The target is an anti-sigma factor from Bradyrhizobium.

Target sequence: MMTDPTIPVTEDELHAYVDNELPAERRSDVEHWLAAHPADAERVQSWRSMAEALHARYDAVANEPVPPRLDLDQLDRRPRRWILGAMAASVAAFALGGGVGWIAHGAASSPALLQNLAGDALDAHRLYVVEVRHPVEVPGNEKAHLQQWLTRRCGRTVQAPELETTGLKLVGGRLLPGPTGPASFLMYESTSGERFTVYATKIGIEAAEMRYTAQGNTAALSWAERGVSYVVAGSSDRTRLNQVARLVYDQSERTGG

Starting minibinder: SPEEEFLLRMLRKYFDDIDVIAVEKKGDELVILLESSKRLSDEEFNELIEVIENFVKKYYGREIDIITVDRIKKGKFFYFLSQIRLVPQ

Predicted complex (target, then binder):
Amino acid sequence: MMTDPTIPVTEDELHAYVDNELPAERRSDVEHWLAAHPADAERVQSWRSMAEALHARYDAVANEPVPPRLDLDQLDRRPRRWILGAMAASVAAFALGGGVGWIAHGAASSPALLQNLAGDALDAHRLYVVEVRHPVEVPGNEKAHLQQWLTRRCGRTVQAPELETTGLKLVGGRLLPGPTGPASFLMYESTSGERFTVYATKIGIEAAEMRYTAQGNTAALSWAERGVSYVVAGSSDRTRLNQVARLVYDQSERTGG
Amino acid sequence: SPEEEFLLRMLRKYFDDIDVIAVEKKGDELVILLESSKRLSDEEFNELIEVIENFVKKYYGREIDIITVDRIKKGKFFYFLSQIRLVPQ
């Protein structure tokens, strides 16, 4: 029987279909819809494939003895019903818009400023890493001058991290705008032409945990320490990015700035 | 919504020691809140991001335009707020 074309299948119904939560009549309607809509059929098949992979893994674990620290059912049976009820109520409150907004608001007040800085640093990275002739204002072979110049202009000690253990050499630096004044911008390059940048500026936040931002093939790790925000930007290869950012972090910790 | 509940259940199966607390979707934007009783190392944080990215891309069959993952300590727990915008269709 053909599905009524004026009553389309919703996203929620596709999910209910995969969960086997539709009435039999509506399940048939969804099946006819999927036969006529290859994009939705492909998505539903992907969702089923993911669910089947998880079940196969779960069934394999269920056939083996559970390690004692993974056996949650045997440790606290009486309070479990109360805990499950409290967790369900918490999830329901979150789904109705209260809990996610509360957590996100607290995070957004401080990290919104850091998110803007990460975005600005990513934009700067993308703008300048394609430059062949004029990537920087002061070349890296004048490192002492570069550091002294940025230190004066930024009003804080600026040292260019040594990143040679990652195969990166200092190309140089430039001065960029920041939210409260100038920002230092340092560019590094590997022998293969891969480029990483370090954006740093004073900020009104004394410290912030490392955060990840990625857009396209470019990613950044950012943090704040002693009133300075740092953004290390490079390729979206997270292992490589973490390696570089860790060296920058460790060296900024030692220099106090 | 049933979509958000489905995502929540699916994501929870990908994490053993990390609780998926909430999922919210509005248009092309997705928010995932996770909780851990332990501080993650940099490598564990990177793995968390990879799991989230791969799951979301596969689930929607779409590329990610921008992803941000914040680390938030609150009381005894560590929260990870993932904010994702999908490339428009």

Every structure here is computed, and every binding outcome is inferred from those models rather than measured.

What happens when the binder takes L33->W in its second strand and Y59->T in its second helix? Predicted affinity is about unchanged. W33 rests on target A86, where L33 lay against F94 and I103, and T59 gives up the tyrosine's hydrogen bonds and packing with target H15 and W47. The binder adopts a different pose, so those contacts appear replaceable. The starting design remains the template, the running best on which each trial builds.

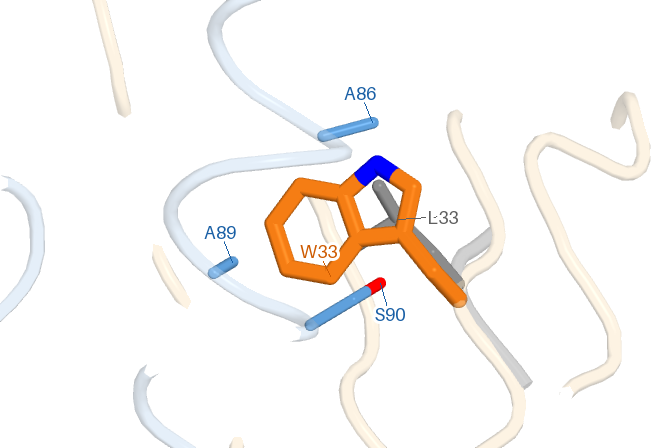
L33->W near target A86, A89 and S90, with the old side chain gray, the new one orange and target residues blue. These views use one predicted model apiece and draw its polar contacts as dashes; the discussion ignores those that don't recur across predictions.

Does E35->R, a charge reversal in the binder's second strand, make a difference? The prediction is essentially level. Neither side chain holds a steady contact with the target, which may be why the charge matters little. The edit is not kept.

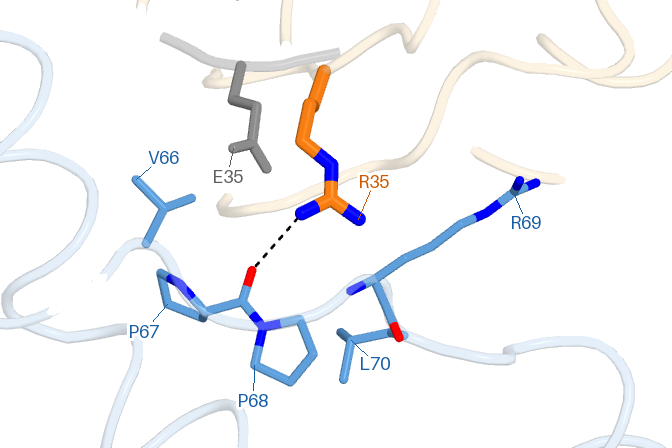
E35->R beside target residues V66 to L70.

How does the binder fare with P2->K in its first helix and V69->I in its third strand? No real change in affinity is expected. Position 2 has no lasting target contact either way. I69 keeps the backbone hydrogen bond to target Y212 and also packs against it, to no evident benefit. The template stands.

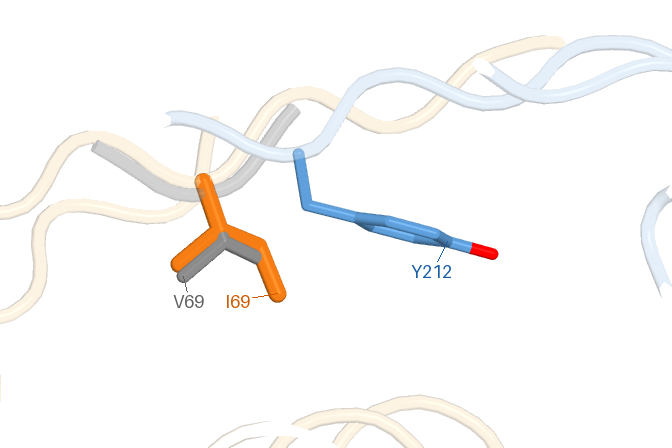
V69->I next to target Y212.

What comes of D70->A in the binder's third strand? The edit is expected to enhance affinity. D70 formed a salt bridge with target R211, whereas A70 simply packs against it. As the pose shifts, binder T68 and Q83 gain hydrogen bonds to target T213 and Q115, respectively. The smaller side chain may let the strand settle into a fit worth more than the charge pair. This becomes the template.

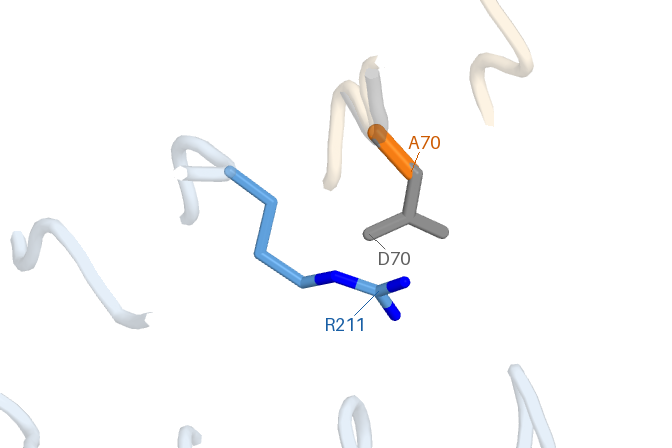
D70->A next to target R211.

What if the binder carries E4->Q in its first helix and I67->F in its third strand? The result is a large predicted loss. Position 4 has no steady contact before or after. F67 retains the backbone bond and packing with target A214 and reaches Y212 too, but binder R39 loses its salt bridge to target E209, N46 its hydrogen bond to N242, and I49 its packing on R238. The bulky ring may push the binder out of place, though it is not tested alone. Both edits are dropped.

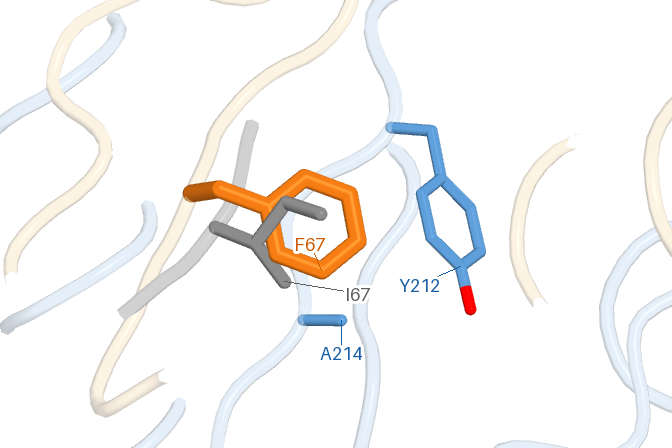
I67->F beside target Y212 and A214.

Does it matter if E24->D shortens an acid in the binder's first strand? Predicted affinity hardly moves. E24 lay against target A92, while D24 only grazes H55 in a shifted pose, suggesting that the old contact contributes little. The template keeps E24.

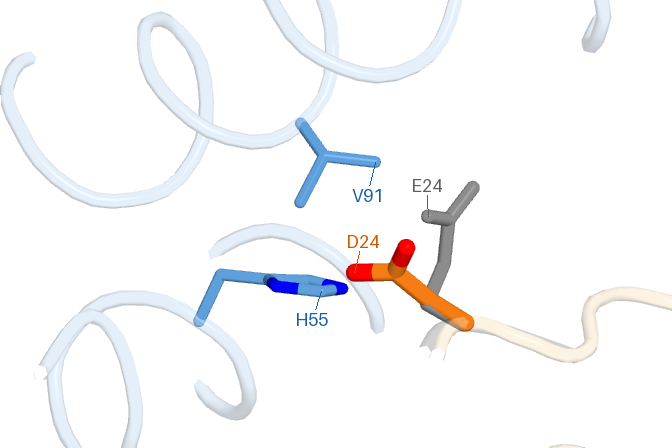
E24->D with target H55 and V91.

What does Q83->H do in the binder's fourth strand? It is expected to reduce affinity sharply. Q83 packed against target Q115 and hydrogen-bonded to it, but with histidine the complex cannot be modelled with confidence. A rigid ring may be unable to match the reach of the flexible amide. Q83 stays.

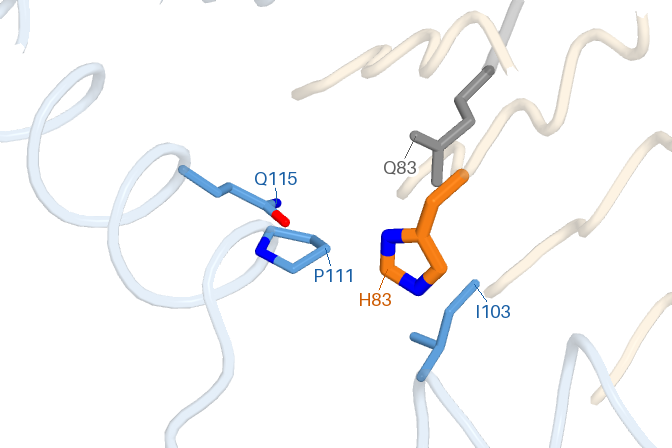
Q83->H among target I103, P111 and Q115.

How do I49->L in the binder's second helix and D65->A in its third strand work together? They give a predicted loss. L49 packs on target Y212 and R238 as isoleucine did, but A65 cannot make the aspartate's hydrogen bond to target Q215. Despite new packing elsewhere, binder R39, D42 and N46 lose their polar links to target E209, R246 and N242, respectively. The missing Q215 bond is a plausible cause, but the edits are not separated, and neither is kept.

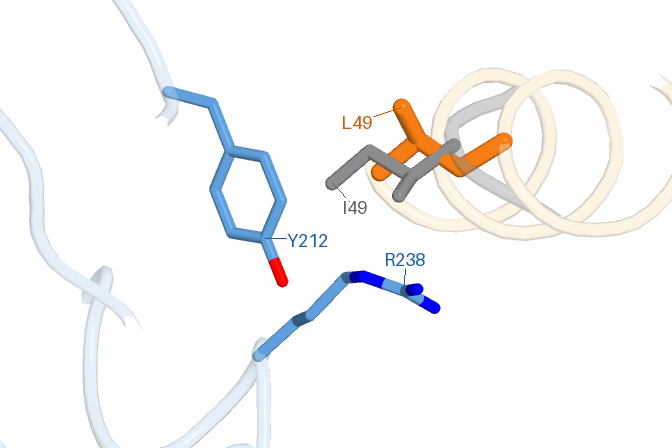
I49->L beside target Y212 and R238.

What follows from R71->M in the binder's third strand? A gain in affinity is predicted. R71 hydrogen-bonded to the backbone of target M210 but sat close to the like charge of target R246. M71 packs on target E209 and pairs with M210 backbone to backbone. Removing the repulsion while keeping a long side chain probably helps. The edit joins D70->A in the template.

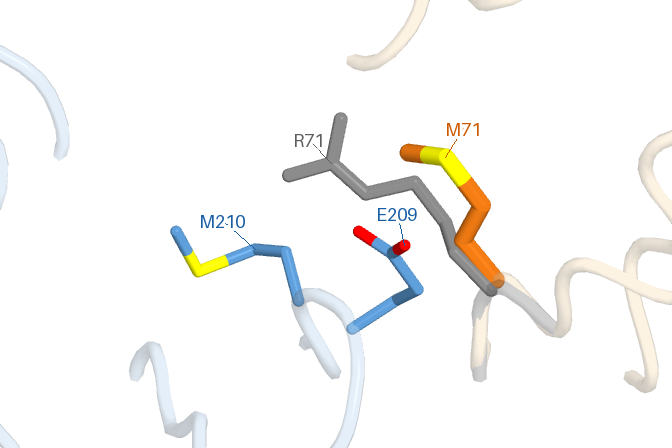
R71->M beside target E209 and M210.

What is the effect of E53->S in the binder's second helix? The predicted loss is large. E53 formed a salt bridge with target R238, while the short, neutral serine finds no steady partner, and the binder takes a different pose. That charge pair appears to anchor the helix, and the template retains it.

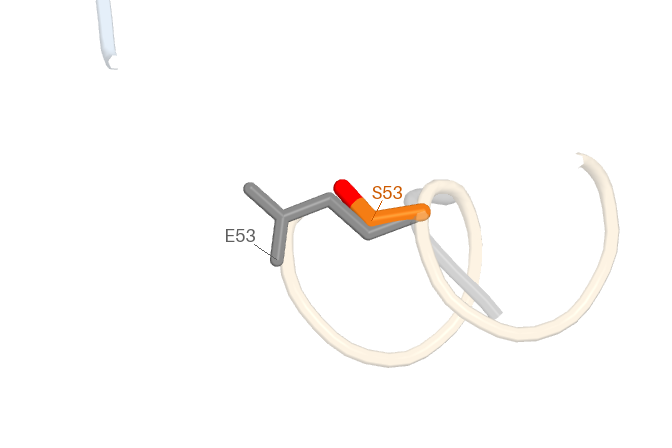
E53->S, with no target residue near enough to be drawn.

Where do I66->F and R85->F, in the binder's third and fourth strands, lead? They are expected to reduce affinity greatly. I66 packed on target T213 and Q215, and R85 had no stable target contact. The variant yields no reliable pose, so the cause is uncertain: F66 might crowd the paired strands, or F85 might disturb the binder itself. Both are discarded.

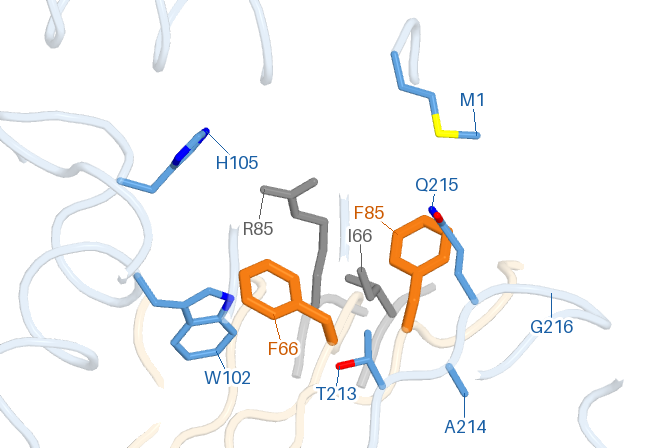
I66->F and R85->F with target M1, W102, H105 and T213 to G216.

How does E50->R play out in the binder's second helix? It brings a predicted loss. E50 made a salt bridge with target R238, which R50 only brushes. Replacing attraction with a like charge is the likely cost, and new contacts elsewhere, such as binder K26 on target L96, do not offset it. The template is unchanged.

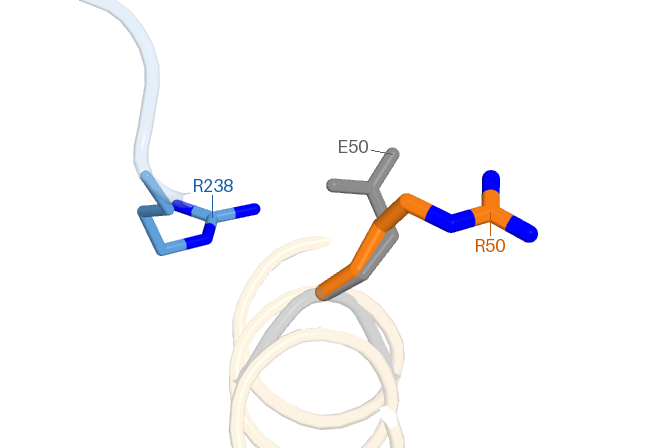
E50->R next to target R238.

What about E35->R again, now with T68->D in the binder's third strand? The pair is expected to enhance affinity. R35 still has no steady target contact. T68 packed on target R211, whereas D68 adds a salt bridge to it, hydrogen-bonds to T213 and packs against T213 and Q115. Binder N46 also trades its hydrogen bond to target N242 for one to R238. Since E35->R alone changed little on an earlier template, D68 is the likelier source of the gain, perhaps meeting R211 from a better position than D70 did. Both edits enter the template.

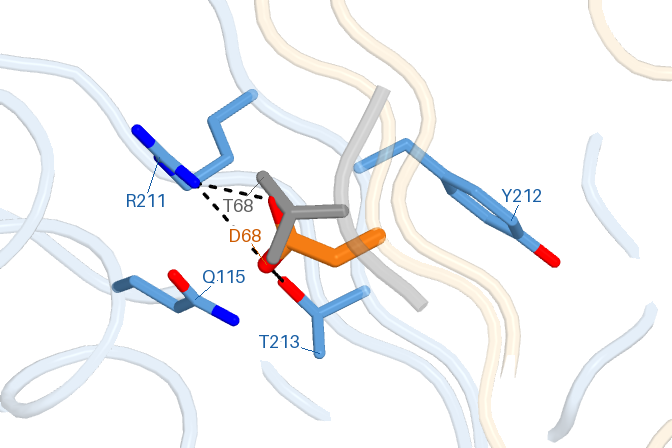
T68->D among target Q115, R211, Y212 and T213.

What happens with I49->V in the binder's second helix? Affinity is predicted to stay much the same. Valine is smaller but still packs on target Y212 and R238, apparently well enough. The template keeps I49.

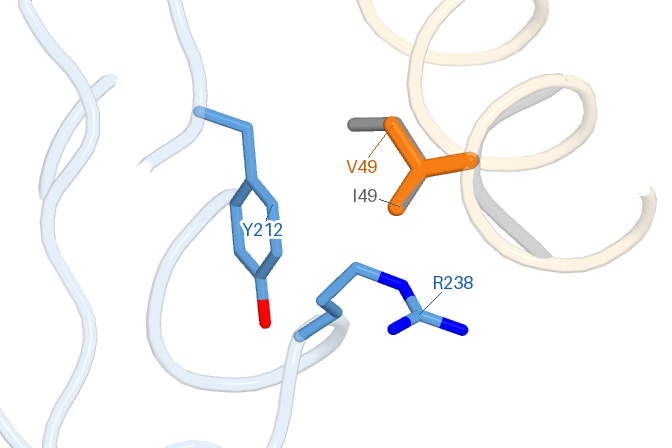
I49->V beside target Y212 and R238.

And what does F45->R do in the binder's second helix? A steep loss is predicted. F45 packed against target M210, R211 and Y212, and with arginine no dependable pose emerges. The edit probably sacrifices a nonpolar contact while bringing positive charge to an arginine-rich surface. It is not kept.

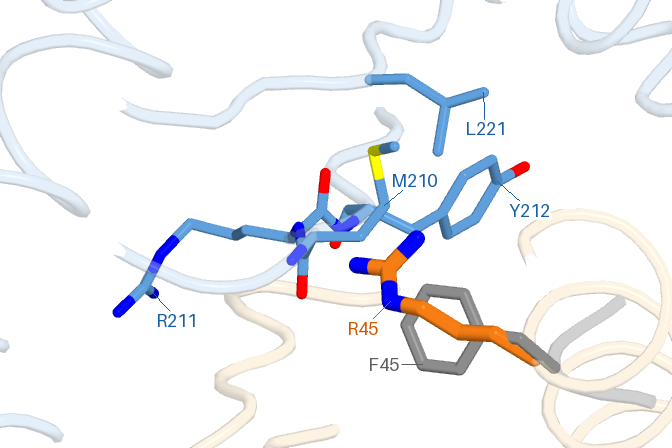
F45->R with target M210, R211, Y212 and L221.

The best design overall carries E35->R, T68->D, D70->A and R71->M. Its interface is modelled with confidence, and its predicted affinity is far above that of the start.

Final minibinder: SPEEEFLLRMLRKYFDDIDVIAVEKKGDELVILLRSSKRLSDEEFNELIEVIENFVKKYYGREIDIIDVAMIKKGKFFYFLSQIRLVPQ

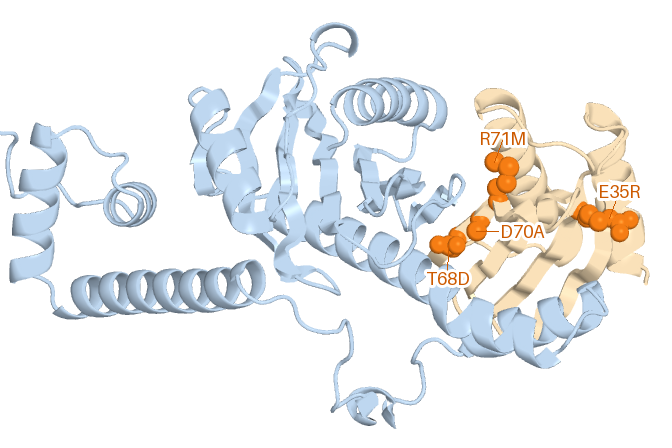
The whole final complex, with the target pale blue, the binder pale orange and side chains that differ from the start as orange spheres.

The predictions favor a binder that pairs a strand with the target's M210 to Q215 stretch, through backbone hydrogen bonds from binder positions 67, 69 and 71. Along that strand they favor aspartate at 65 for target Q215, aspartate at 68 for R211 and T213, a small alanine at 70 and an uncharged methionine at 71. Isoleucine is the safer choice at 66 and 67, since both variants with phenylalanine there fare badly, though each carries a second edit.

On the binder's second helix, the models favor nonpolar side chains against target Y212, with phenylalanine at 45 and isoleucine or valine at 49. They also favor acids facing the target's arginines: E50 and E53 for R238, and D42, untested by any edit, for R246. Glutamine is preferred to histidine at binder position 83, although in the final model it lies against target L84 and A88 instead of Q115. The predictions argue against giving up the salt bridges to R238 and against placing positive charge near the target's arginines, as at binder positions 45, 50 and 71.